# Point mutations in a nanobody directed at an SDR family oxidoreductase

The target was an SDR family oxidoreductase from the Bacteroidota/Chlorobiota group.

Target sequence: MFKDKIAIVTGGTGALGRVIVNHFAAQGMKVYVPVRSMPEFMKVFEQTDETEFRGLPRRYGLPCDATNETDVKEFCDNVVKQEKRIDYLVNTVGGYHPKRNVIDTDRELIEKQLLLNFYTTFFFTKHTLTYFKMSNFGRVVSIGAKPAVETTAGKFAYSFSKMGVVNLMQTLAAEHKDDNITFNSIIPSVIDTPANRESMQNQDFSKWVTPREIAEKCLFLMGNVAKSYSGNVIKMYGNV

Starting nanobody, numbered sequentially rather than by an antibody scheme: EVQLVESGGGLVQAGGSLRLSCVASGITIGDKILAWYRQPPGNERDWVATIMPSGTHYADSVKGRFTVSRDNAKNTLYLQMNSLEPEDTATYYCWDIGKKIWGQGTLVTVSS

Computed backbone of the complex, before any changes:
Amino acid sequence: MFKDKIAIVTGGTGALGRVIVNHFAAQGMKVYVPVRSMPEFMKVFEQTDETEFRGLPRRYGLPCDATNETDVKEFCDNVVKQEKRIDYLVNTVGGYHPKRNVIDTDRELIEKQLLLNFYTTFFFTKHTLTYFKMSNFGRVVSIGAKPAVETTAGKFAYSFSKMGVVNLMQTLAAEHKDDNITFNSIIPSVIDTPANRESMQNQDFSKWVTPREIAEKCLFLMGNVAKSYSGNVIKMYGNV
Amino acid sequence: EVQLVESGGGLVQAGGSLRLSCVASGITIGDKILAWYRQPPGNERDWVATIMPSGTHYADSVKGRFTVSRDNAKNTLYLQMNSLEPEDTATYYCWDIGKKIWGQGTLVTVSS
């Protein structure tokens, strides 16, 4: 029962995000994707006819810099102006850094990781929440990272920024316990993507979690069957 | 039935200007998200600009030279193209982002 529901998927041209976008569109959702590169959006999605519901376009790319709060607010306001509501938010924007021990970590690396991994999620969640409160309906899923909950050496700036995402979801779940608005985190291990396969060529890829598995869990969390499921930290580690 | 009809193309010297029009029927363009695209000869379609109620975003290649505007009374979207370069030669299309509808477009040829 997802036909004509309005979703925003941040990072929607990325290796995980595009799978979520296509999976949601196949359910009949209208999926809005904030993008810094319209050419990239067109390249990723224009050639994927099999995911369009009944021949109608279900994937909408709009220019937006997710690291700029004004851009994010305008994006969300424009989606509501076009569609009259927002129902679902999936936050997938993020990025990793090469191994760096704490003693070698400078302030700039921490700030860059916070901006990319935390503030992008914070801005979209904050500016969609306004509309979720007006409709008394919303479903938010944010993609975390295993180091955010199971700390490892050499990943402090990344782990710290992703811990913020988990905390934000749990805090909002507590604040909205009496509202029909849910906030959950999915914590993947290594996601099976072409980029990860290239950078980790000596590993057993069959142990990794797939983008499709994550997309299916996102869909579950958007549905009415998950209405009582908020504040959860859902580990999806595959066999890792 | 939604229709978008582009006009105003033609042959122009480098450095010149043209204004393209896109007349809409079947929708009211007032608060819609609309876009301009172009297709250079023998190439894939490129994004030019997106106009939203909050403002307009432009491709880097046209920023500062092209301006999008709308006239709600005429249900028309405009593309003002200044300082034209030979690389701007293309068929130009307007597009309603909520619909998958492309018109015939209007050809702009920029000679050196």

All structures and outcomes described here were predicted by computation, and none was measured.

(1) The first mutant, L34M in CDR1, gave a predicted gain and became the parent sequence. Neither leucine nor methionine made a lasting contact with the target. Elsewhere, binder Lys100 lost a salt bridge to target Asp49, while gaining packing against target Tyr60 and a hydrogen bond to the backbone of target Arg59. The benefit was presumably indirect, with the more flexible methionine perhaps letting the binding loops settle differently.

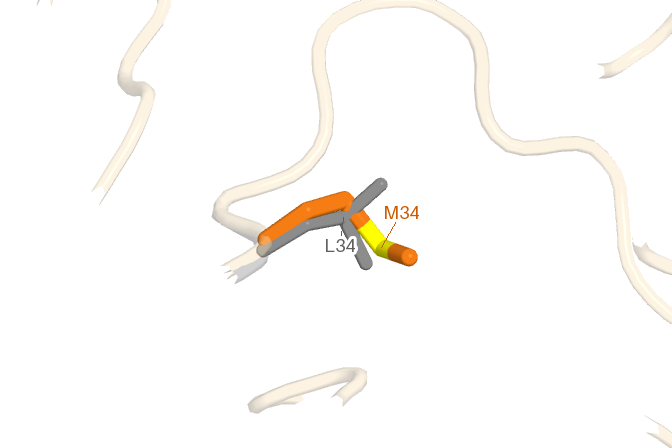
The L34M site, with the old side chain in gray and the new in orange; target residues, blue in other close-ups, are too distant to be drawn. The close-ups each come from a single predicted structure, whose polar contacts are dashed; the discussion ignores those that don't recur across predictions.

(2) I97Y, in CDR3, was computed to be strongly unfavorable and was discarded. The isoleucine had rested against Tyr60 and Leu62 on a strand of the target, whereas the tyrosine mutant could not be placed reliably. A large, rigid ring may have been hard to accommodate there.

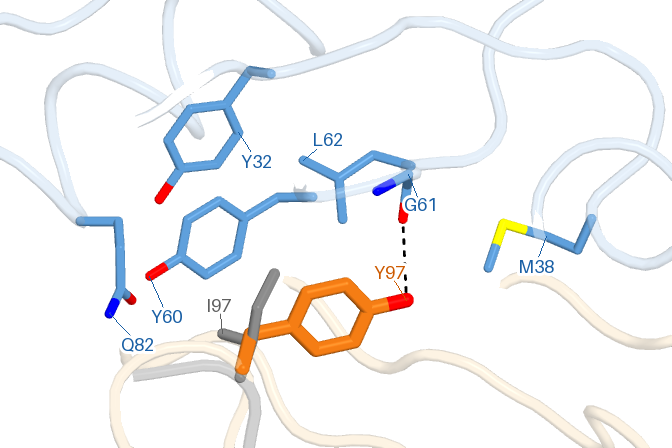
I97Y, shown with target Tyr32, Met38, Tyr60, Gly61, Leu62 and Gln82.

(3) The CDR2 mutation P53D brought a large predicted loss and was not retained. Proline had lain against Lys81 on a target helix. Aspartate kept that contact, adding a salt bridge to it and a backbone hydrogen bond to target Asn78. However, neighboring binder Ser54 lost its own backbone bond to Asn78 and its packing against target Glu74. The proline ring may have held the loop in a shape worth more than the new charge pair.

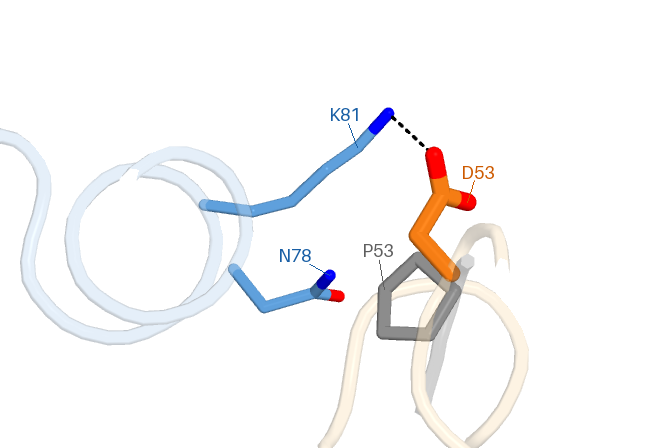
P53D beside target Asn78 and Lys81.

(4) The predicted effect of S54D, also in CDR2, was neutral, and the parent sequence kept its serine. Aspartate preserved the backbone hydrogen bond to target Asn78 but exchanged serine's other bond to that residue, and its contact with target Glu74, for a salt bridge to target Lys81. Binder His57 also gained a hydrogen bond to Glu74. These changes apparently balanced out.

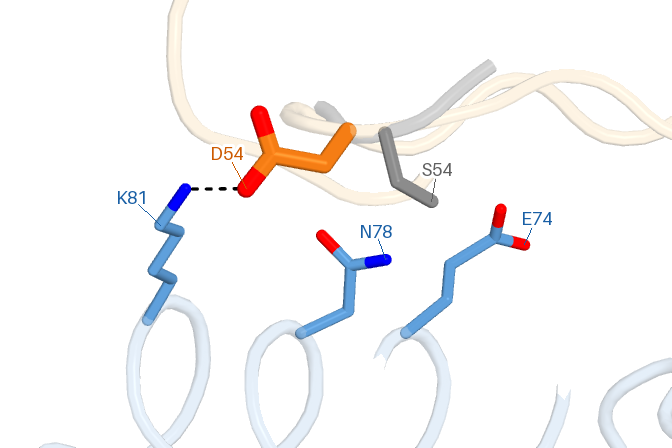
S54D with target Glu74, Asn78 and Lys81.

(5) For I97F in CDR3, the predicted effect was strongly negative, so isoleucine stayed. Phenylalanine maintained the contacts with target Tyr60 and Leu62 and also reached target Tyr32. Yet binder Ile33 and Ser54 lost their backbone hydrogen bonds to target Gln82 and Asn78, respectively, which suggested that making room for the ring disturbed the other loops.

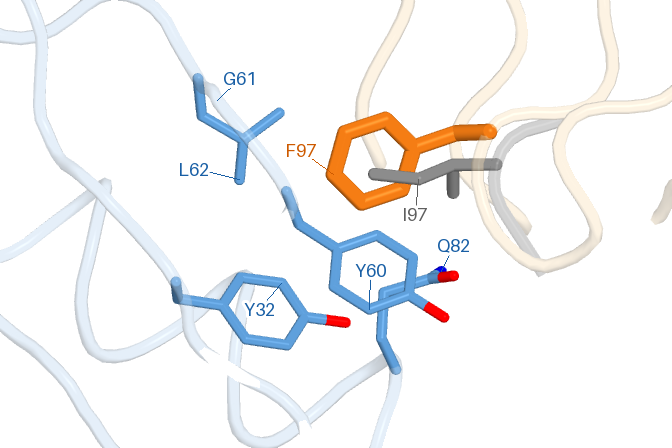
I97F among target Tyr32, Tyr60, Gly61, Leu62 and Gln82.

(6) T50D, in CDR2, was rejected with a large predicted loss. Threonine had only grazed target Leu62 and Pro63, and with aspartate no dependable model of the complex emerged. One plausible cost was stripping water from a short, charged side chain beside nonpolar residues that offered no compensation.

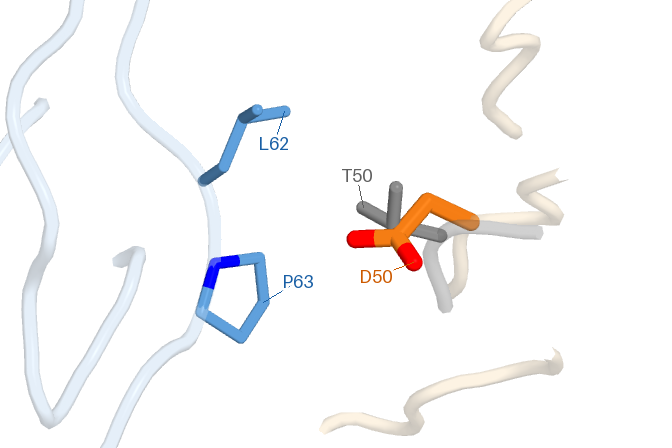
T50D near target Leu62 and Pro63.

(7) The CDR3 mutation I97V was computed to be highly unfavorable and was dropped. Valine, one carbon smaller than isoleucine, reduced the packing against target Tyr60 and Leu62 to a marginal touch. It was probably too short to engage the strand.

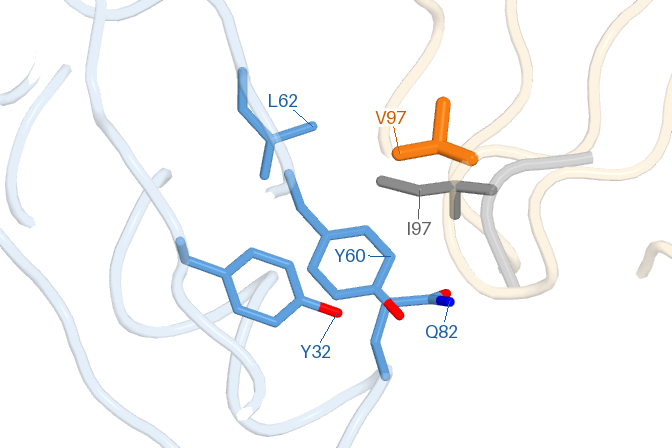
I97V with target Tyr32, Tyr60, Leu62 and Gln82.

(8) K32H, in CDR1, had a strongly negative predicted effect, leaving the parent sequence unchanged. Lysine and histidine both merely brushed target Gln82. Binder Ser54 lost its backbone hydrogen bond to target Asn78, but the contacts at the mutated site did not explain so large a change.

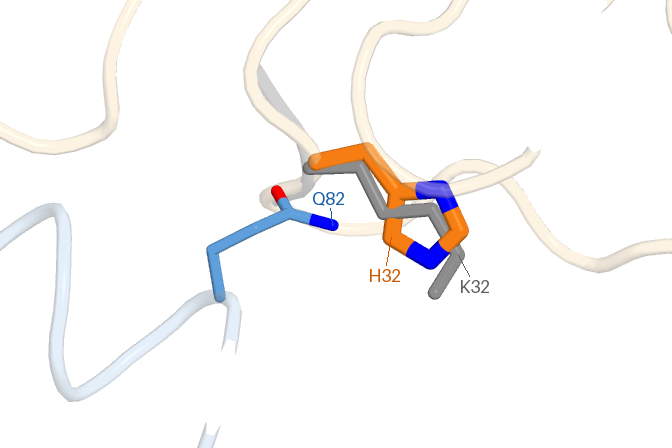
K32H next to target Gln82.

(9) I97E, in CDR3, was computed to be favorable and joined L34M in the parent sequence. Like isoleucine, glutamate lay against target Tyr60 and Leu62. Its flexible methylene groups may have supplied reach without the bulk of a ring. The backbone hydrogen bond to target Gln82 passed from binder Ile33 to Asp31, binder Met52 met target Pro63, and binder His57 bonded to target Glu74. Binder Ser54, meanwhile, gave up its contact with Glu74 and a hydrogen bond to target Asn78. The gain may thus have owed something to a wider rearrangement.

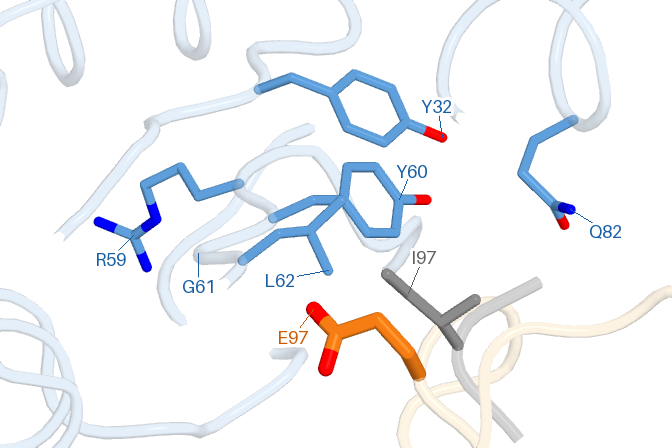
I97E amid target Tyr32, Arg59, Tyr60, Gly61, Leu62 and Gln82.

(10) With H57Y in CDR2 came a large predicted loss, and histidine was kept. Tyrosine reproduced both the packing against target Pro63 and the hydrogen bond to target Glu74, and binder Ser54 even recovered a hydrogen bond to target Asn78. The contacts left this result unexplained.

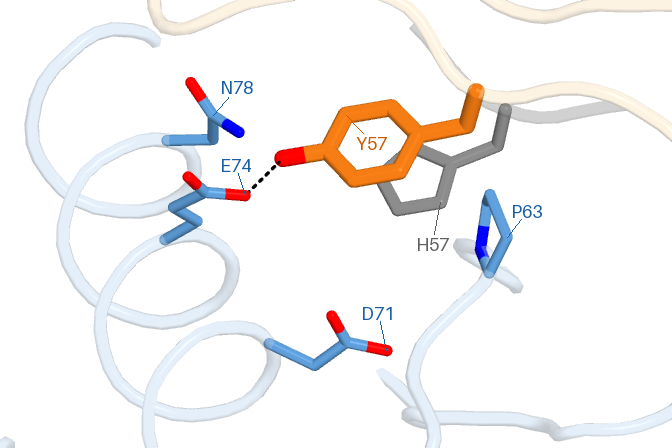
H57Y with target Pro63, Asp71, Glu74 and Asn78.

(11) The CDR1 mutant I33L was computed to be very unfavorable and was set aside. Isoleucine had sat against target Leu62 and Gln82, but with leucine the nanobody's position became uncertain. Because the two side chains are isomers, the result pointed to a need for a particular shape beyond hydrophobicity alone.

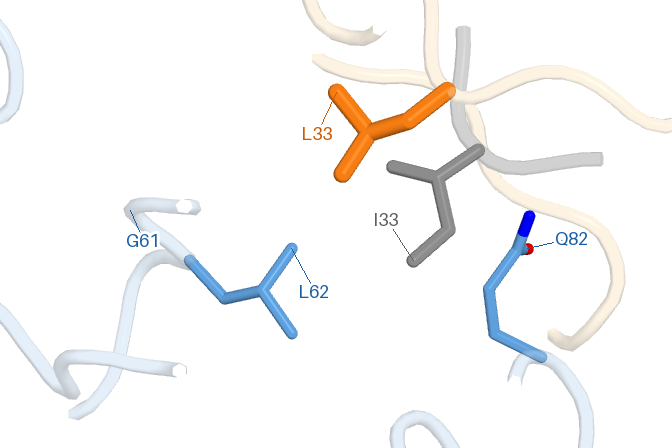
I33L alongside target Gly61, Leu62 and Gln82.

(12) At the same position, I33V produced a predicted loss, less severe than that of leucine, and was also discarded. Valine kept the contacts with target Leu62 and Gln82. Although binder Trp47 gained contact with target Pro39, binder Tyr37, Met52 and Glu97 lost their packing against target Met42, Pro63 and Leu62, respectively. Branching at the beta carbon, shared with isoleucine, may have preserved the local fit while the smaller volume shifted the rest of the interface.

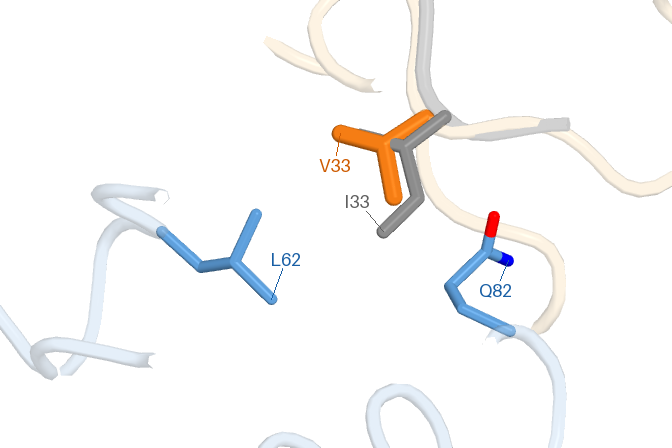
I33V with target Leu62 and Gln82.

(13) The predicted effect of E97P, in CDR3, was sharply negative, and the parent sequence retained glutamate. Where glutamate had contacted target Tyr60 and Leu62, proline yielded no trustworthy arrangement of the complex. Proline restricts the backbone and lacks an amide hydrogen, so it may have distorted this short loop.

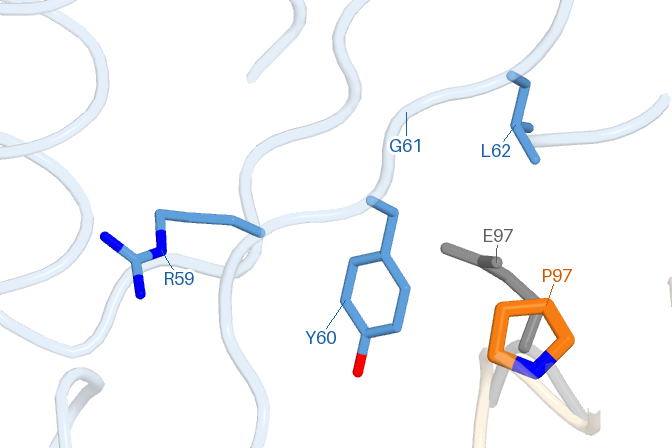
E97P laid onto the pose of the parent sequence, with target Arg59, Tyr60, Gly61 and Leu62.

(14) H57K, in CDR2, had a positive predicted effect and was carried forward. Lysine still lay against target Pro63, but replaced histidine's hydrogen bond to target Glu74 with salt bridges to both Asp71 and Glu74. A long, flexible cation seemed to suit this acidic helix face better than either the histidine or the tyrosine ring. Binder Trp47, Pro53 and Ser54 gained packing against target Pro39, Asn78 and Lys81, respectively, while binder Met52 parted from target Pro63 and binder Glu97 from target Leu62.

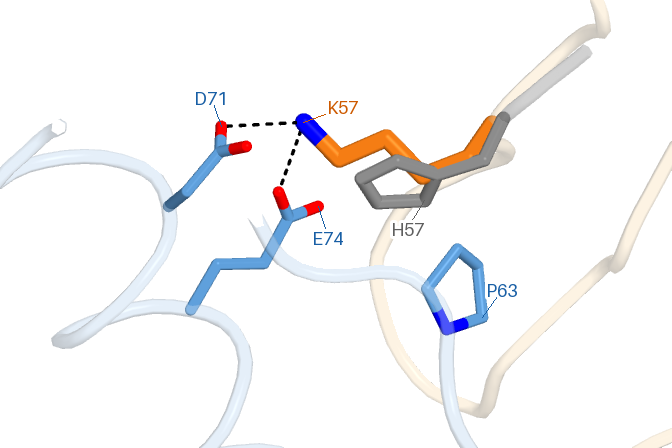
H57K with target Pro63, Asp71 and Glu74.

(15) E97W, in CDR3, caused a large predicted loss and was not adopted. In the parent sequence, glutamate touched target Tyr60 and hydrogen-bonded to the backbone of target Gly61, despite lying near the like charge of target Glu46. Tryptophan spread across target Met38, Tyr60, Gly61 and Leu62 but lacked that bond, and binder Pro53 and Ser54 lost their packing against target Asn78 and Lys81. As with phenylalanine, broader local contact appeared to come at the expense of CDR2.

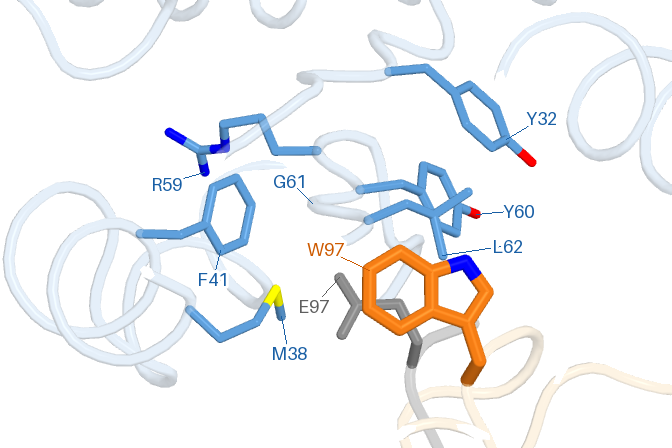
E97W among target Tyr32, Met38, Phe41 and Arg59 through Leu62.

The best design combined L34M, I97E and H57K. It showed a large predicted gain over the starting nanobody, and its interface was modelled with confidence.

Final sequence: EVQLVESGGGLVQAGGSLRLSCVASGITIGDKIMAWYRQPPGNERDWVATIMPSGTKYADSVKGRFTVSRDNAKNTLYLQMNSLEPEDTATYYCWDEGKKIWGQGTLVTVSS

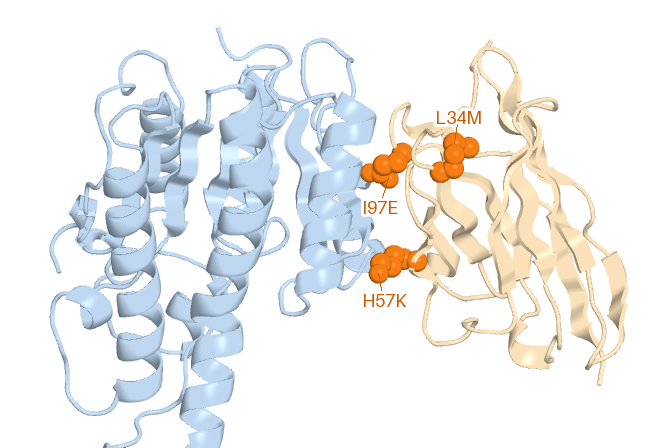
The final complex, with the target in pale blue, the nanobody in pale orange and the side chains changed by L34M, H57K and I97E as orange spheres.

Overall, the predictions favored a binder that covered the target strand from Tyr60 to Pro63 and engaged the nearby helices. On the binder, they preferred isoleucine at 33 against target Leu62 and Gln82, proline at 53 against target Asn78 and Lys81, and lysine at 57 opposite target Asp71 and Glu74. Position 97 called for reach without a ring, best supplied by glutamate, which in the final model bonded to the strand's backbone. Methionine was preferred to leucine at 34 despite making no steady contact, and position 54 accepted serine or aspartate. Other contacts were never tested by mutation: binder Tyr37, Trp95 and Trp102 gathered around target Met42, binder Trp47 covered target Met38, Pro39 and Pro63, and binder Lys100 paired with target Glu46.

The predictions disfavored aromatic residues, valine or proline at binder position 97, aspartate at 50 or 53, leucine or valine at 33, histidine at 32 and tyrosine at 57. They also argued against adding a local contact at the cost of the hold of CDR2 on the target helix.